# Mutating a minibinder against N-formylmaleamate deformylase

The target is N-formylmaleamate deformylase from Bacillales.

Target sequence: MYWTDRWAEANGVKLHYMETAIFDDMMTPLVYVPGALNQAEQATELLGYFEDRRRISMSLRGRGKSEAPHSGYAFKDHVADIEAVVGRSGVKEYCLLAYSMGVPYAIDFAAENPHLKGMILCDYPAKYPSIPEQWVNRVRASGFVPQENSHVPNAIQQESVSLSLEEQLAKIDIPVLVIRGEKEGSLLKESDVEFFQKHLKDVRIMTVKDAGHELWEPDKENFIRLIAGFLKWLDKKEKFLG

Starting binder: SLSPAERVESLSSELPDVVKYLAGSGISMDALGKVSSELIKALAELEAAGGDEEAQAKARRLIEIIQAINR

Modelled complex:
């Protein structure tokens, strides 16, 4: 499996993404939106489990090889990054796979995207938080963020505001798979699951046994099977409705 | 390295290197997820045994750090 580095631009910010160089045009493409601090390279092993479909993995602004401006990390700035990558790639009739804080960005993007065939939302509610300063403190304690991007967690936190995505969910007519962890550490509470069920027209809820927020452990095969099953079901759907 | 408290200490000493390597190389999240899963298991064993509050607190803090990374 071979990945090619590609570049997009959102409002003057240069964004890195990776895509499979060779793929089967008959399979539904998969576009991955990472969590808050994850970068494109980190998902390539996971995305290797989904056969020969076209696969795209992106780095949002301030992460990985993407440019890291000093400001402009609001909710809509991150959504614009998804729009720029998808637009630059030219992908059509695809499935969006979003993990953690990538989920609310993906929901907002999906509400206005006519080419989306399905969506998979991993372990995060349909809302965006006013992020607590504690998150910044935990990230700094970890040492995960490179020194040159040390401003990024602060900027994300400071520019965050609480948003409900109820209106966006109401606009989404495509099939949605919501995956949650069974154990403590999962970020998707029962009330959050009920919120998805109330506001999405076509939703499936699946739980990964023994998993917390890292849905791929301890049973990676179970997590992969849930996603692969949904993708195979999408492959059987007619590519053009209308 | 059979006791759950000893496993927490071992994981605590390993975590900074795992995070640094992941941040620098872009290697998959598997290693970090395995550390998190092992901490959750060790914590459950400590809670069932009803002792070693310091090891329990340490495990919880390490889990919270990993969750902040994967938010």
């Amino acid at each position: 499996m071979y990945w090619t580095d590609r570049w997009a631009e959102a409002n003057g910010v240069k964004l890195h993404y990776m895509e499979t160089a060779i793929f089967d045009d008959m399979m539904t493409p998969l576009v991955y939106v990472p969590g808050a601090l994850n970068q494109a390279e980190q998902a390539t092993e996971l995305l290797g489990y989904f056969e020969d479909r076209r696969r795209i993995s992106m780095s949002l602004r301030g992460r990985g090889k993407s440019e890291a401006p000093h400001s402009g990390y609001a909710f809509k700035d991150h959504v614009a990054d998804i729009e720029a990558v998808v637009g630059r790639s030219g992908v059509k009739e695809y499935c969006l796979l979003a993990y953690s804080m990538g989920v609310p960005y993906a929901i907002d993007f999906a509400a206005e995207n006519p080419h989306l065939k399905g969506m998979i939302l991993c372990d995060y509610p349909a809302k965006y938080p006013s992020i607590p300063e504690q998150w910044v403190n935990r990230v700094r304690a970890s040492g995960f963020v490179p020194q040159e991007n040390s401003h990024v967690p602060n900027a994300i936190q400071q520019e965050s505001v609480s948003l409900s995505l109820e209106e966006q969910l109401a606009k989404i007519d495509i099939p949605v798979l919501v995956i949650r962890g069974e154990k403590e550490g999962s970020l998707l509470k029962e009330s959050d699951v009920e919120f998805f069920q109330k506001h999405l027209k076509d939703v499936r809820i699946m739980t990964v046994k023994d998993a917390g927020h890292e849905l791929w452990e301890p049973d990676k095969e179970n997590f992969i099977r849930l996603i692969a099953g949904f993708l195979k079901w999408l492959d059987k759907k007619e590519k053009f409705l209308g | 390295s059979l006791s759950p408290a000893e496993r927490v200490e071992s994981l605590s000493s390993e975590l900074p290197d795992v995070v640094k390597y992941l941040a620098g190389s872009g290697i998959s999240m598997d290693a970090l997820g395995k550390v998190s899963s092992e901490l959750i298991k060790a914590l459950a064993e400590l809670e069932a045994a009803g002792g070693d509050e310091e090891a329990q607190a340490k495990a919880r803090r390490l889990i919270e750090i990993i969750q902040a990374i994967n938010r």

Every structure and every effect on binding described here comes from computation, not from an experiment.

## Step 1: Ala68Pro

Binder Ala68, in helix 3, rests against target Arg138 and makes a backbone hydrogen bond to target Trp135. What does proline do here?

The mutation is predicted to destabilize the complex severely, leaving no reliable binding pose. Proline lacks a backbone NH and probably distorts the helix. The starting design remains the template.

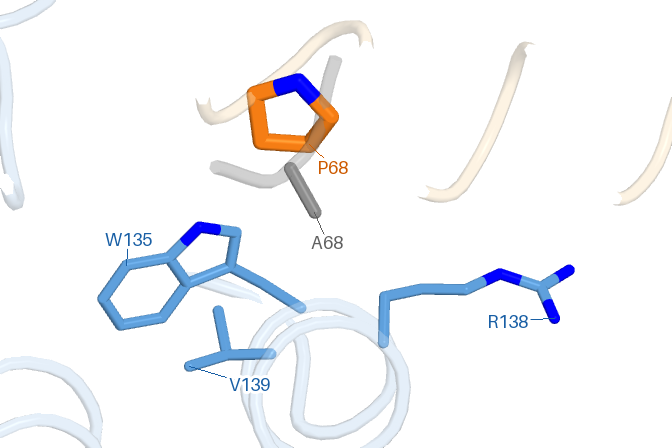
Ala68Pro overlaid on the earlier pose, with the old side chain gray, the new one orange, and target Trp135, Arg138 and Val139 blue. Throughout, dashed lines are the polar contacts of just the one model drawn; the description keeps to bonds found in a majority of the models.

## Step 2: Ile65Asn

One turn earlier, binder Ile65 lies against target Ser142. How does polar asparagine compare?

It scores far below the template, so isoleucine stays. The binder can no longer be placed with confidence, which suggests that this spot depends on nonpolar packing.

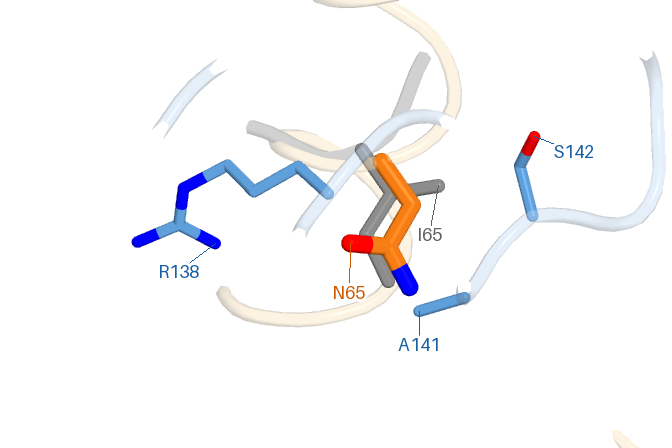
Ile65Asn with target Arg138, Ala141 and Ser142.

## Step 3: Ile69Thr

Binder Ile69, on the same face of helix 3, contacts target Ser142 and Phe144. What happens with threonine, also branched but smaller and polar?

Predicted affinity falls sharply, and the mutation is dropped. No dependable pose emerges, perhaps because threonine offers the aromatic ring too little hydrophobic surface.

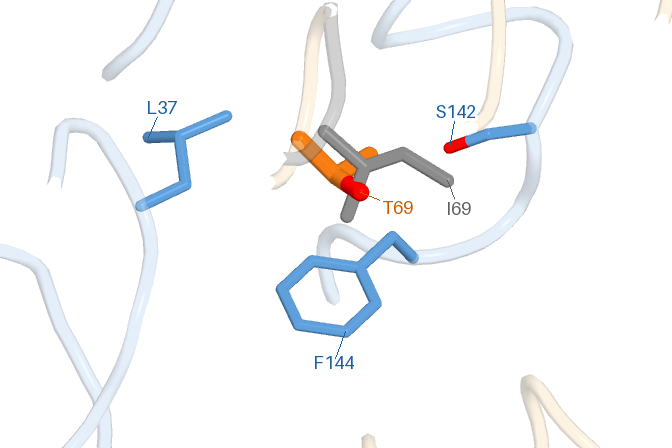
Ile69Thr with target Leu37, Ser142 and Phe144.

## Step 4: Ala23Leu

In helix 1, binder Ala23 also touches target Phe144. What does a larger hydrophobic side chain change?

Predicted binding is reduced, and the template keeps alanine. Leucine reaches target Pro146 as well as Phe144, so the contacts alone do not explain the loss.

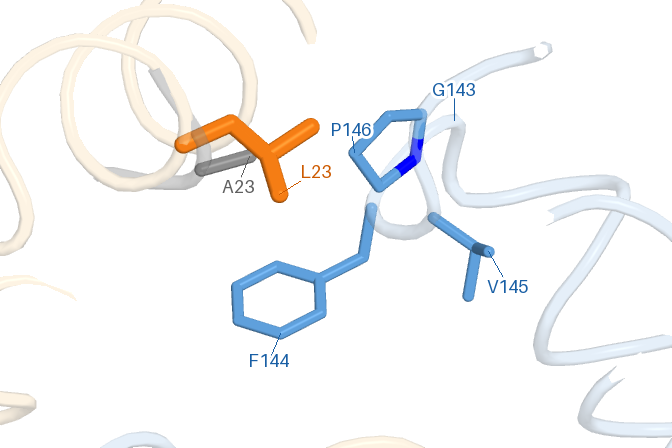
Ala23Leu beside target Gly143, Phe144, Val145 and Pro146.

## Step 5: Ile69Lys

What if binder Ile69, lying against target Ser142 and Phe144, becomes a long, charged lysine?

The result is a large predicted loss, with no trustworthy pose, and isoleucine is retained. Together with threonine, this suggests that the patch wants a nonpolar partner.

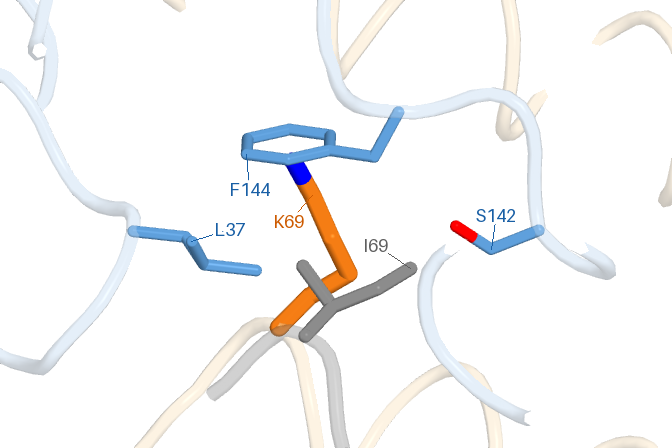
Ile69Lys overlaid on the earlier pose, with target Leu37, Ser142 and Phe144.

## Step 6: Glu64Asp

Binder Glu64, in helix 3, leans on target Arg138 and forms a salt bridge with it. Does the length of the acid matter?

Predicted binding is essentially unchanged, and glutamate stays. Aspartate still touches Arg138 but loses the salt bridge, so that precise pairing seems dispensable, at least while the negative charge remains.

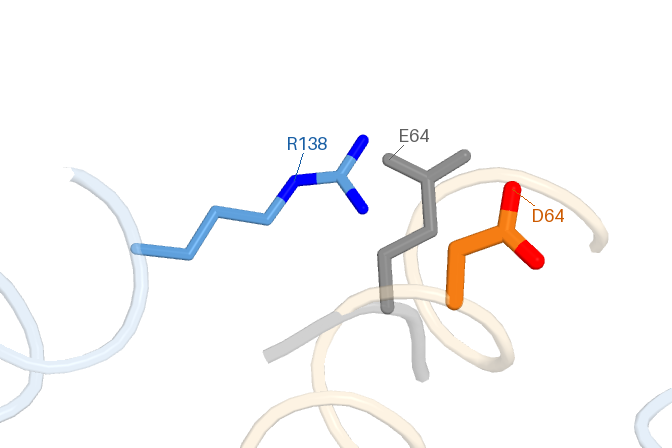
Glu64Asp with target Arg138.

## Step 7: Arg71Phe

The binder's last residue, Arg71, touches target Trp135 and Leu187, while its backbone hydrogen-bonds to target Ser100 and Met101. How does an aromatic ring fare here?

Arg71Phe is predicted to stabilize the complex and enters the template. Phenylalanine keeps the Trp135 and Leu187 contacts and also packs against target Ala36, Met101, Tyr124 and Ile131. Its backbone bonds to Ala36 and Ser100, and binder Asn70 now meets target Tyr99. This largely hydrophobic pocket probably suits an uncharged side chain better.

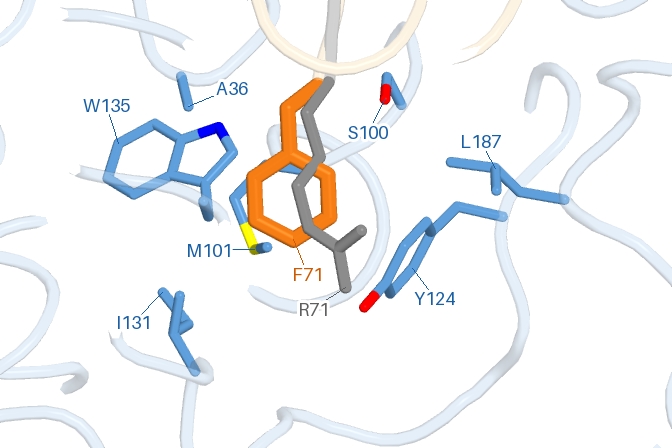
Arg71Phe among target Ala36, Ser100, Met101, Tyr124, Ile131, Trp135 and Leu187.

## Step 8: Ser37Lys

Binder Ser37, in helix 2, sits against target Glu217. What comes of placing a positive charge there?

The variant scores below the template and is set aside. Lysine forms no salt bridge and only grazes target Pro218. Some contacts appear elsewhere, but binder Ser36 loses its hydrogen bond to target Glu214, and helix 1 loses packing on target Ser142 and Phe144. Those shifts may account for the cost.

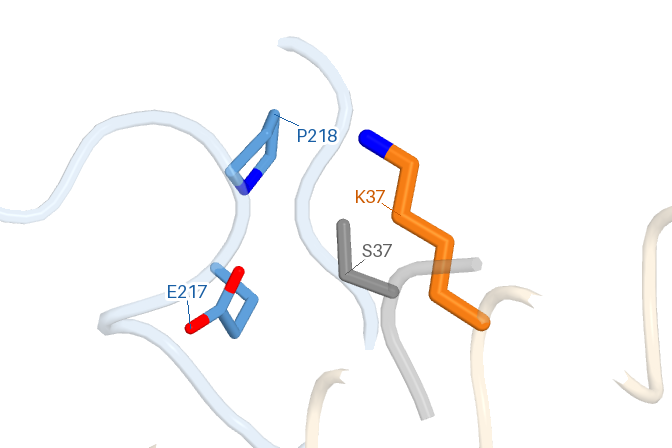
Ser37Lys with target Glu217 and Pro218.

## Step 9: Phe71Leu

Binder Phe71 occupies the pocket lined by target Ala36, Met101, Tyr124, Ile131, Trp135 and Leu187. How does the smaller leucine compare?

The two score about level, so the template keeps phenylalanine. Leucine packs only against Ala36, Met101 and Trp135, with backbone bonds to target Ser100 and Met101. A hydrophobic side chain apparently suffices without a ring.

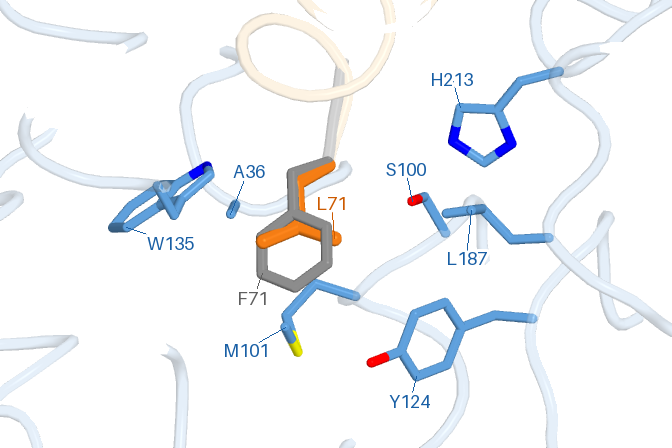
Phe71Leu among target Ala36, Ser100, Met101, Tyr124, Trp135, Leu187 and His213.

## Step 10: Ala23Arg

Binder Ala23 offers target Phe144 just a methyl group. What happens when it becomes arginine?

Predicted affinity rises, and Ala23Arg + Arg71Phe becomes the template. Arginine touches target Phe144 and Pro146, as leucine does, but also hydrogen-bonds to the backbone of target Gly143. That bond plausibly separates the two outcomes. New backbone hydrogen bonds also link binder Leu22 to target Gln42 and binder Ile27 to target Glu45.

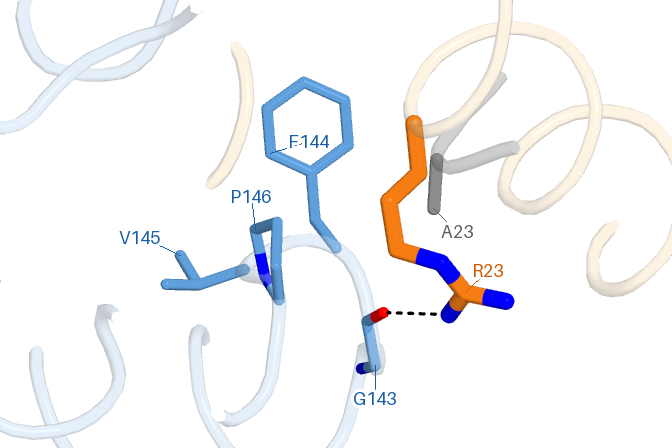
Ala23Arg beside target Gly143, Phe144, Val145 and Pro146.

## Step 11: Glu64Gln

Binder Glu64 still forms its salt bridge with target Arg138. What if it keeps its length but gives up its charge?

This brings a predicted loss, and glutamate is kept. Glutamine touches and hydrogen-bonds to Arg138, but the backbone bonds just gained by binder Leu22 and Ile27 disappear, while contacts form with target Lys183 and Glu184. Since aspartate is tolerated, charge probably matters more here than reach.

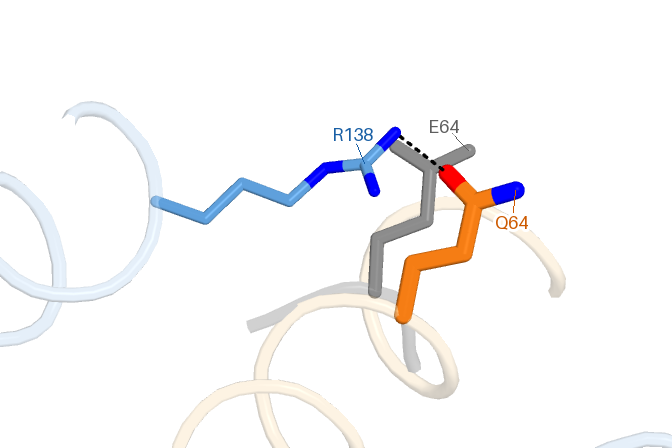
Glu64Gln with target Arg138.

## Step 12: Val19Thr

In helix 1, binder Val19 presses against target Phe144. What is the effect of swapping one methyl group for a hydroxyl?

Predicted binding is greatly reduced, so valine stays. Threonine only brushes target Ser142, Gly143 and Phe144. Binder Arg23 loses its hold on Gly143 and Phe144, although binder Met29 gains contacts elsewhere. A polar group likely unseats helix 1 from this patch.

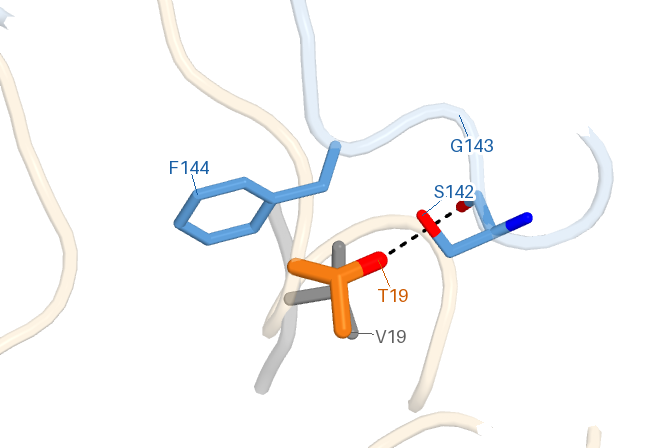
Val19Thr with target Ser142, Gly143 and Phe144.

## Step 13: Phe71Leu

With Arg23 in the template, binder Phe71 contacts target Ala36, Met101, Tyr124, Ile131 and Trp135. How does leucine fare in this background?

It yields a predicted gain and is carried forward. Leucine packs against Ala36, Met101 and Trp135 and preserves the backbone bonds. Elsewhere, binder Lys34 stops packing against target Glu217, and binder Asp30 no longer sits close to that like charge. Less repulsion may help, but the contacts do not clearly explain the difference from step 9.

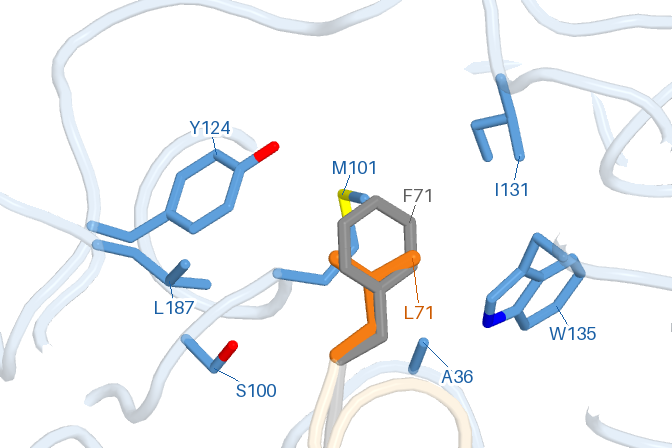
Phe71Leu among target Ala36, Ser100, Met101, Tyr124, Ile131, Trp135 and Leu187.

## Step 14: Lys34Arg

Binder Lys34, in helix 2, now makes only glancing contact with target Glu217. Does arginine behave differently?

Predicted affinity holds about steady, and lysine remains. Arginine also just skims Glu217, which suggests that this position is peripheral.

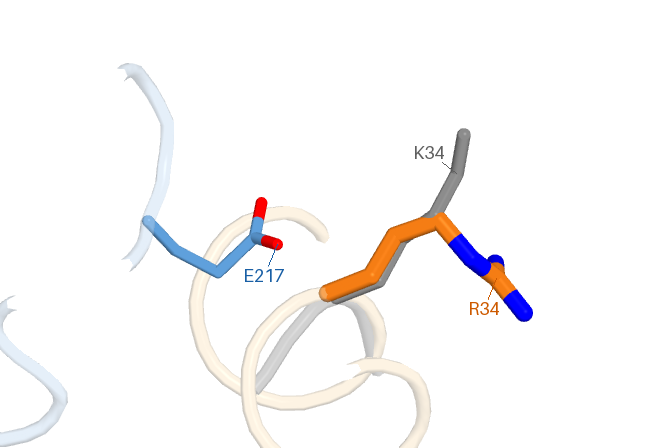
Lys34Arg with target Glu217.

## Step 15: Ser28Leu

Binder Ser28, in the loop between helices 1 and 2, touches target Glu45. What does a bulkier, nonpolar residue do there?

It scores far below the template and is discarded. Leucine lies against target Gln42 and Trp216 and forms a backbone bond with Gln42. However, binder Ile27 loses its backbone bond to Glu45, and binder Asp30 stops packing against target Lys220. The extra bulk may pull the loop out of position.

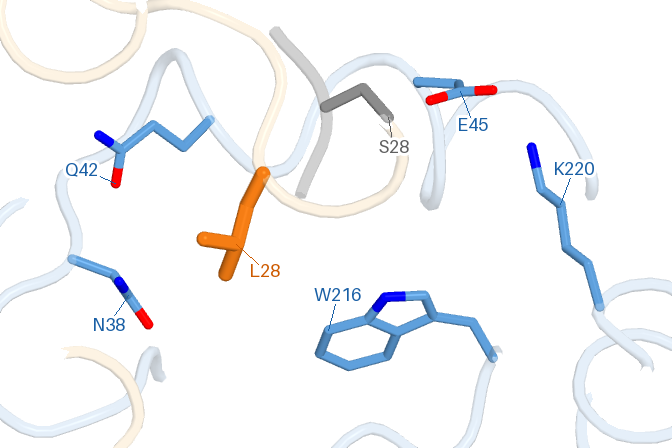
Ser28Leu with target Asn38, Gln42, Glu45, Trp216 and Lys220.

## Ala23Arg + Arg71Leu

The best design overall carries Ala23Arg + Arg71Leu. It scores far above the starting binder, and its interface is predicted with confidence.

Final binder: SLSPAERVESLSSELPDVVKYLRGSGISMDALGKVSSELIKALAELEAAGGDEEAQAKARRLIEIIQAINL

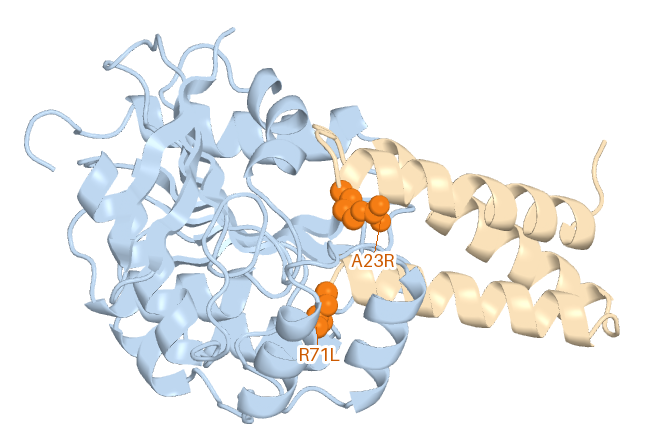
The whole final complex, with the target pale blue, the binder pale orange, and the Ala23Arg + Arg71Leu side chains as orange spheres.

## What this target wants from a binder

The predictions favor nonpolar side chains around target Ser142 and Phe144, supplied by binder Val19, Ile65 and Ile69. At the edge of that patch they favor arginine at binder position 23, which can both pack and reach the target's backbone.

The pocket formed by target Ala36, Met101 and Trp135 prefers a hydrophobic residue at binder position 71, anchored by backbone hydrogen bonds. Leucine scores above phenylalanine once Arg23 is present. Opposite target Arg138, binder position 64 does best with an acid, either glutamate or aspartate.

The largest predicted losses mark what to avoid in the binder: polar residues at 19, 65 or 69, proline at 68, and a bulky leucine in the loop at 28. Leucine at 23, lysine at 37 and glutamine at 64 are also disfavored, though less severely.